User: How can a minibinder grip a surface that mixes oily side chains, lysines and exposed backbone? The target is an SCP2 domain-containing protein from Saccharomycetales.

Target sequence: MSFKTTAPLNGLAKALESDKALRSSSIKQADSVIQFVVKNKEGETKAWKLDLKEAGTLKEISEPSDADISIAVKDADLNKLINGKTSAQKLFMSGKLKVKGNVMKAAIVEKILQKAKPPKAKL

Starting binder: SPFADRPPTKAELEFQRYAFGRLDRDGKGNPEVQKKASEVLNEYNDLRDAGKLSDKKLKEIMRRFDAVFEEAARQ

Predicted starting complex, target first:
């Protein structure tokens, strides 16, 4: 089982936990509970809950739950999105990003997910 | 499954481009319009994923999508 996006998403989870300014600004921008279902090339799925309404947390979950926005995407496409190699708009317009809820919030979610992008190495 | 591998048809791609462009242009700053338009798009996606999106149904979806913006303009 291999997901390219697990490591960057865990990094974002830790950043939201430790960086109050990031957490507060992310809640202000999204004001939503977002849920992801990510599918890898083996057909396995992994689900995440990004609570940017109150808690400001990102957690892996075993089953989808209540959310304001639900997103389904392949792991490879989500990895490209995180790394700025594509956009939510491009993925939506090609049928590779399935959104339930307010479709316009996908661009806000993209911006926040891009904070999962590993920073260039610091010394 | 929301991960169906069937590529969109030409008509589906044209609708998806149209819908996003209109939502971005005419729905910006209006959460209620965004919500109602998104509900039509969610039904479109469900019908497409279930293999139930005929040409007739797609035309109906397009009419309902456009009506969201026209009704908002009258309010």
């Amino acid at each position: 089982m291999s997901f390219k996006t697990t490591a960057p998403l865990n990094g974002l989870a830790k950043a939201l936990e430790s960086d109050k300014a990031l957490r507060s600004s992310s809640i202000k921008q999204a004001d939503s509970v977002i849920q992801f279902v990510v599918k890898n090339k083996e057909g396995e799925t992994k689900a995440w809950k990004l609570d940017l309404k109150e808690a400001g947390t990102l957690k892996e979950i075993s089953e989808p739950s209540d959310a304001d926005i639900s997103i389904a995407v392949k792991d490879a496409d989500l990895n490209k999105l995180i790394n700025g190699k594509t956009s939510a708009q491009k993925l939506f317009m090609s049928g590779k990003l399935k959104v339930k809820g307010n479709v316009m919030k996908a661009a806000i979610v993209e911006k926040i997910l891009q904070k999962a992008k590993p920073p260039k190495a610091k010394l | 499954s929301p991960f169906a591998d069937r590529p969109p048809t030409k008509a589906e791609l044209e609708f998806q481009r149209y819908a996003f462009g209109r939502l971005d242009r005419d729905g910006k700053g209006n959460p209620e319009v965004q919500k109602k338009a998104s509900e039509v798009l969610n039904e479109y996606n469900d019908l497409r994923d279930a293999g139930k999106l005929s040409d007739k149904k797609l035309k109906e979806i397009m009419r309902r999508f456009d009506a969201v913006f026209e009704e908002a303009a009258r309010q």

Model: It has to cover the oily groups while giving polar ones partners that can replace water. All structures and binding effects here are inferred by computation, not observed.

User: The first step is D24V, in binder helix 1, where the aspartate rests against target M104. Would the variant be predicted to bind less well than the starting design?

Model: No, about as well. Valine only grazes M104, so its oiliness probably buys little. Binder S38 also loses its hydrogen bond to the target's G101 backbone. The start remains the working design.

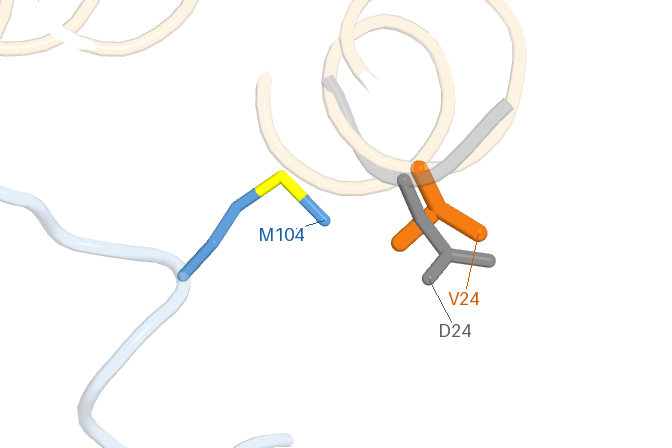
D24V beside target M104, with the old side chain gray, the new one orange and target residues blue. Here and below, any dashes link polar atoms that lie close in one sampled model; only those that persist from model to model count as bonds in the text.

User: Neighbouring binder L23 also lies against target M104. Would L23E be worth keeping?

Model: No, predicted binding declines. The variant has no reliable placement, but a carboxylate is plausibly a poor substitute for leucine against a methionine.

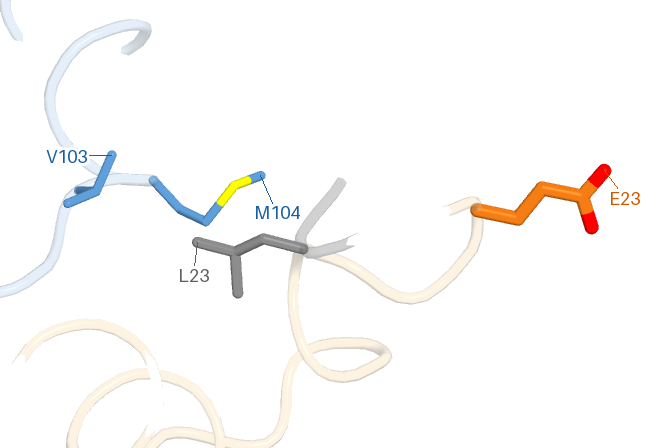
L23E laid onto the earlier design's pose, near target V103 and M104.

User: Back at the aspartate touching target M104, summarise the expected consequence of D24Q.

Model: Essentially unaltered binding. Glutamine just brushes M104, and the lost charge appears to matter little. D24 stays.

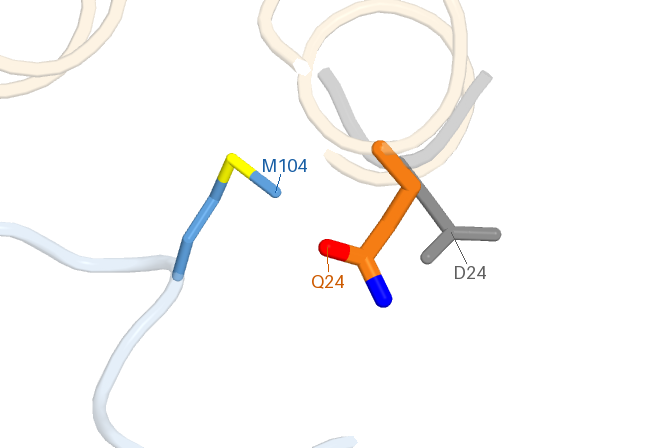
D24Q with target M104.

User: Binder F3, in the N-terminal loop, lies on target strand residues V37, K39, A72 and V73. Is F3D predicted to be affinity-enhancing, affinity-reducing or neutral?

Model: Neutral, so it is not adopted. Aspartate makes no lasting contact, and binder P2 leaves target A72. The contacts don't explain why this costs so little; perhaps the loop contributes only weakly.

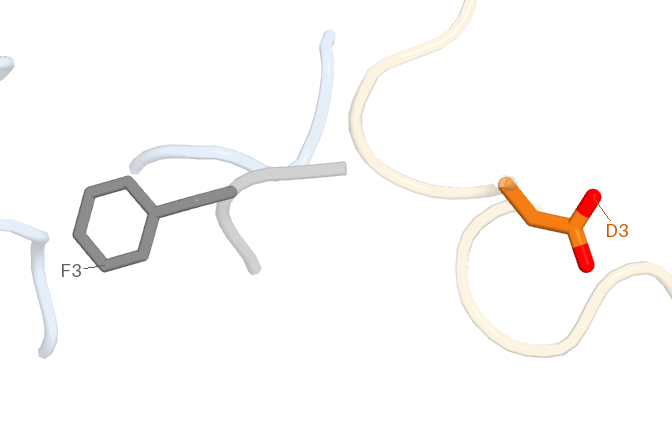
F3D, with the old binder laid onto the new pose and no target residue close enough to draw.

User: D24N turns the acid beside target M104 into an amide. Would it be expected to bind less well than the working design?

Model: No, about as well. Asparagine skims M104, again suggesting that the charge is dispensable. The working design stands.

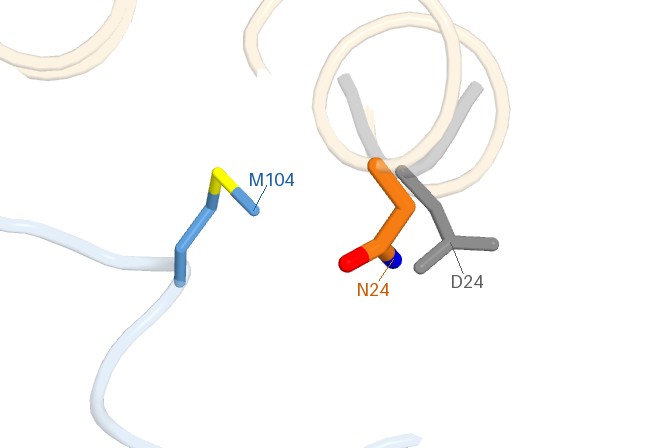
D24N next to target M104.

User: Binder F20, in helix 1, sits against the target's helical Q89, F92 and M93. Would F20R be worth adopting?

Model: No, modelled binding declines, and the pose is uncertain. Replacing an aromatic ring with a flexible, charged chain probably leaves this largely oily patch poorly covered.

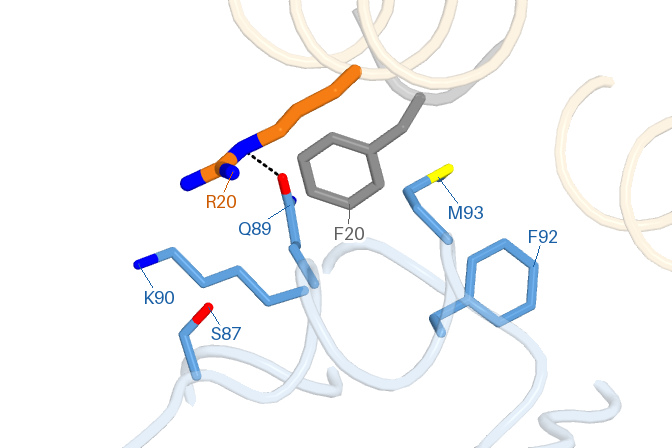
F20R among target S87, Q89, K90, F92 and M93.

User: In binder helix 2, Q34 hydrogen-bonds to target N102 and touches M104. What is the predicted consequence of Q34N?

Model: Reduced binding. Asparagine keeps the M104 contact but, one carbon shorter, seems unable to reach N102. The bond from binder S38 to target G101 goes too, although D24V loses that without evident cost.

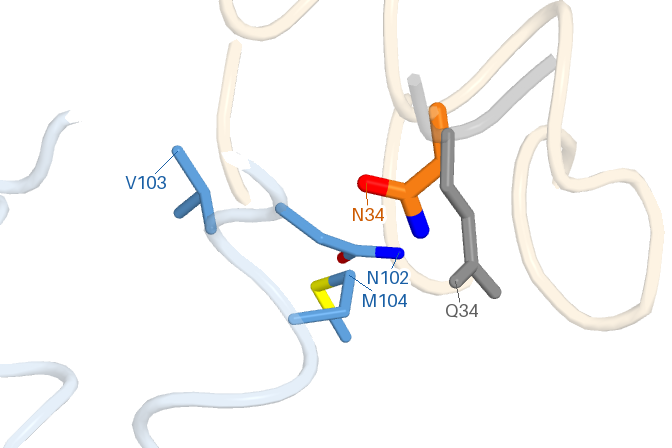
Q34N with target N102, V103 and M104.

User: Classify the expected effect on affinity of D24I, which replaces the aspartate against target M104.

Model: Neutral, and it is set aside. Isoleucine makes only glancing contact with M104, suggesting that this position lies at the interface's rim.

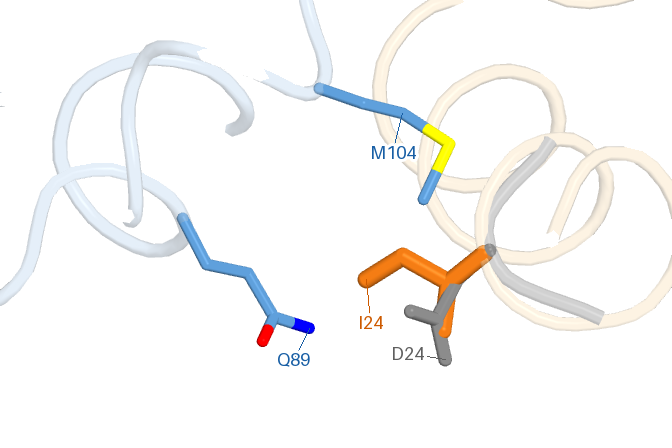
D24I near target Q89 and M104.

User: Binder S38, in helix 2, hydrogen-bonds to the backbone of target G101 and V103. Would S38M be predicted to bind less well?

Model: Yes, far less well, with no dependable pose. Methionine cannot replace the hydroxyl's hydrogen bonds, and may crowd the target's loop.

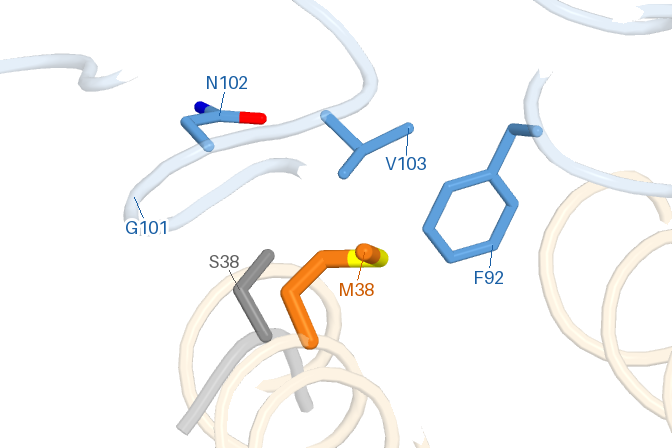
S38M with target F92, G101, N102 and V103.

User: S38Y replaces the same backbone-bonding serine with tyrosine. Would that be worth keeping?

Model: No, predicted binding declines sharply, and again no placement is trustworthy. Tyrosine has a hydroxyl, but its bulky ring likely carries that group well past the backbone that serine reaches.

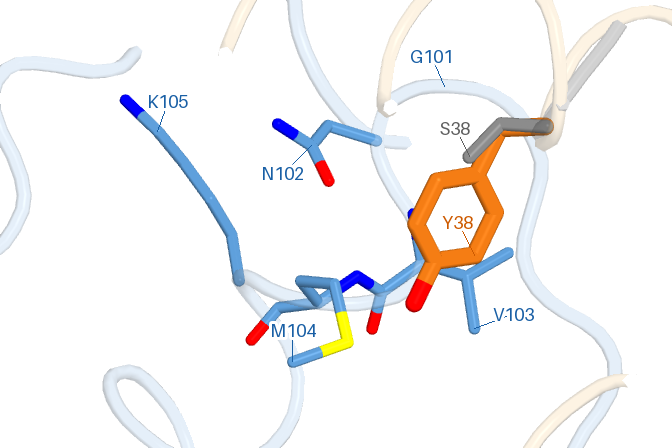
S38Y laid onto the earlier design's pose, beside target G101, N102, V103, M104 and K105.

User: Summarise the modelled consequence of F20W, at the ring touching target Q89, F92 and M93.

Model: Greatly enhanced binding, and this becomes the working design. Tryptophan keeps target Q89 and F92, gives up M93, and reaches A88, V103 and M104. Binder Q16 gains contact with target F92, and binder F3 with target V38. The larger ring likely fills the hydrophobic space between the target's helices more completely.

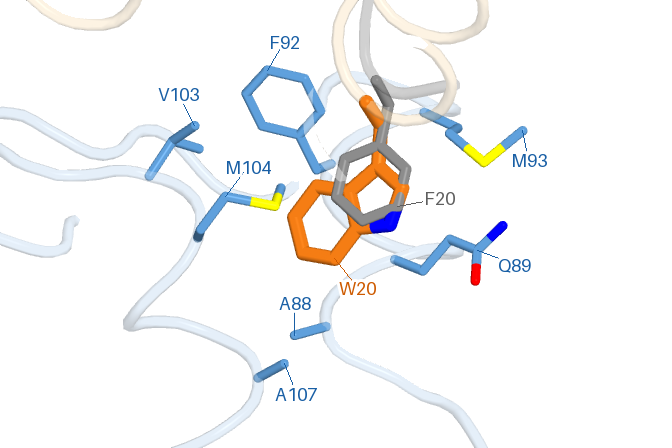
F20W among target A88, Q89, F92, M93, V103, M104 and A107.

User: Binder D24 now only grazes target M104. Is D24L predicted to enhance affinity, reduce it or leave it alone?

Model: Reduce it greatly, so D24 stays. Leucine brushes target Q89 and M104, and binder L23 gains target V103, but binder W20 loses M104. Leucine may disturb the tryptophan's seating. The tolerated mutations here were all made alongside F20, so leucine's shape cannot be separated from the changed background.

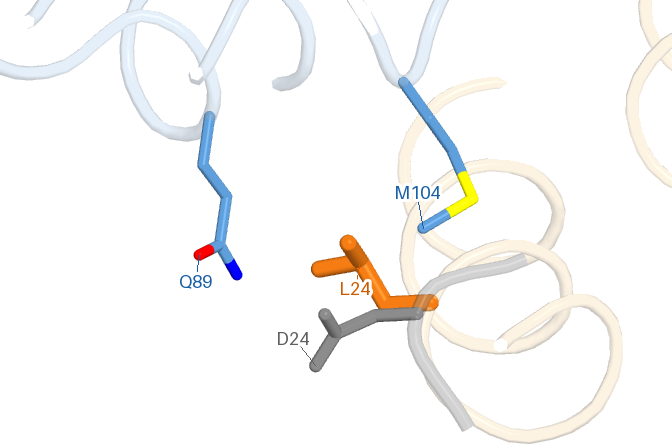
D24L with target Q89 and M104.

User: Binder R48, in helix 2, sits close to the positive charge of target K98. Would R48M be expected to bind less well than the working design?

Model: No, it would be expected to bind better, and it joins W20 in the working design. Methionine hardly meets K98, and binder F3 loses target V38, so the gain probably comes from relieving repulsion.

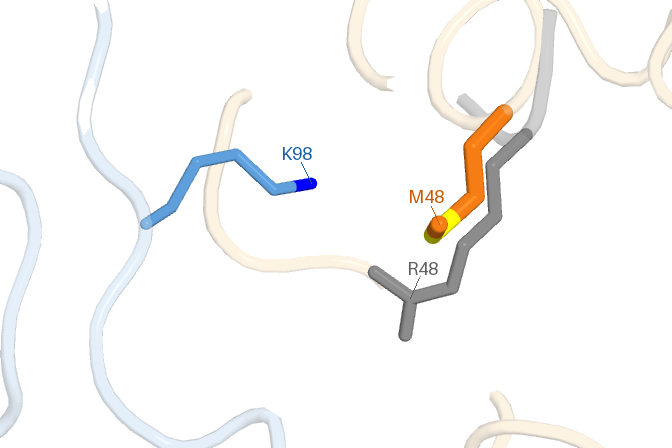
R48M beside target K98.

User: S38N changes the serine bonded to the backbone of target G101 and V103. Would it be worth keeping?

Model: Yes, predicted binding improves, and it is carried forward. Asparagine keeps the hydrogen bond to V103 and nestles against G101 and N102, although binder Q34 loses its bond to N102. A compact amide apparently adds contact while still satisfying the backbone, where methionine and tyrosine seem too large.

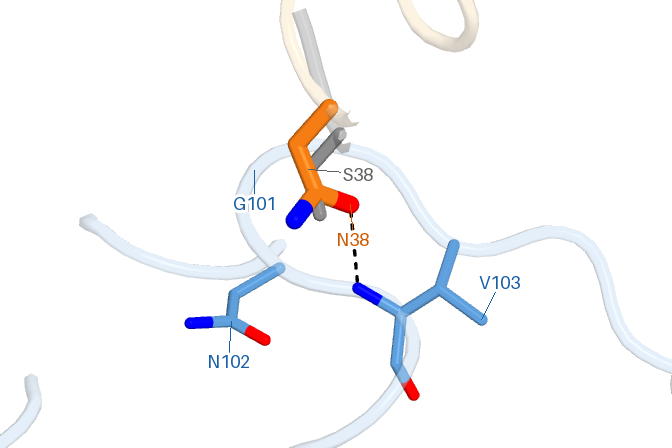
S38N with target G101, N102 and V103.

User: Binder D49, in helix 2, now lies against target K98 and forms salt bridges with K98 and K100. Summarise the expected consequence of D49F.

Model: Greatly reduced binding, so D49 stays. Phenylalanine touches K98 but cannot pair with either charge, the likely main cost. Binder P2 also loses a backbone hydrogen bond to K98, and binder N42 takes over from N45 against target K100.

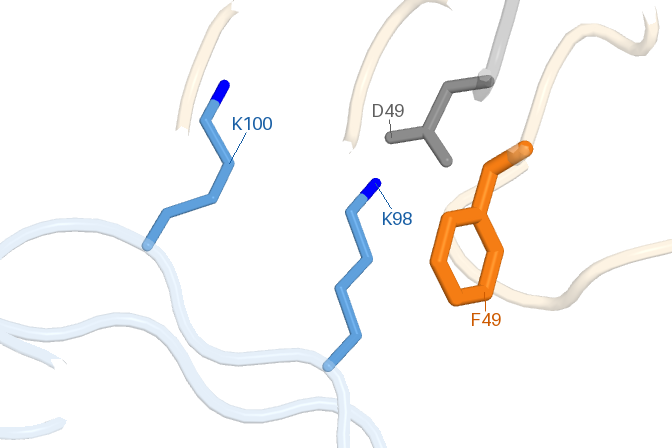
D49F near target K98 and K100.

User: Binder Q16, in helix 1, now touches target F92 and hydrogen-bonds to its backbone. Classify the predicted effect of Q16V on affinity.

Model: Strongly affinity-reducing. Valine contacts target F92 and M93 but cannot make that hydrogen bond. Binder W20 trades target A88 for M93, and binder D24 leaves target M104, suggesting that the glutamine helps hold helix 1 in position.

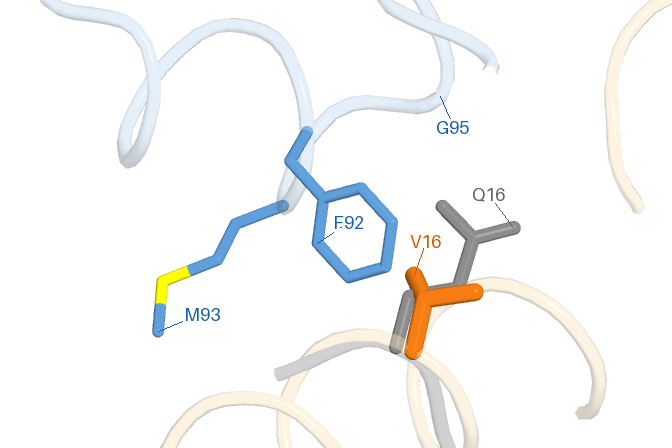
Q16V with target F92, M93 and G95.

User: Which design comes out best overall?

Model: The one carrying F20W, R48M and S38N. It is predicted to bind far better than the start, with a confidently modelled interface.

Final binder: SPFADRPPTKAELEFQRYAWGRLDRDGKGNPEVQKKANEVLNEYNDLMDAGKLSDKKLKEIMRRFDAVFEEAARQ

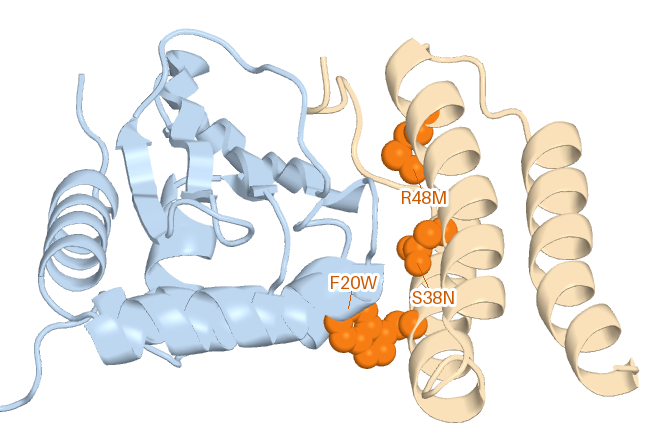
The whole final complex, with the target pale blue, the binder pale orange and side chains that differ from the start as orange spheres.

User: What does this target want from a binder?

Model: On helix 1, the predictions favor a large aromatic at position 20, with tryptophan spanning target A88, Q89, F92, V103 and M104. They favor leucine at 23 against target M104, and glutamine at 16 to bond with the target's F92 backbone.

On helix 2, they favor a compact hydrogen-bonding residue at 38, preferably asparagine, for the target's V103 backbone. Near target K98 and K100, they favor an acid at 49 and uncharged methionine over arginine at 48. Glutamine fares better than asparagine at 34, though that comparison precedes S38N.

They argue against arginine at 20, glutamate at 23, bulk at 38, and trading the polar contacts of 16 or 49 for hydrophobic ones. Positions 3 and 24 offer no predicted gain from the mutations tried, and leucine at 24 is best avoided alongside W20.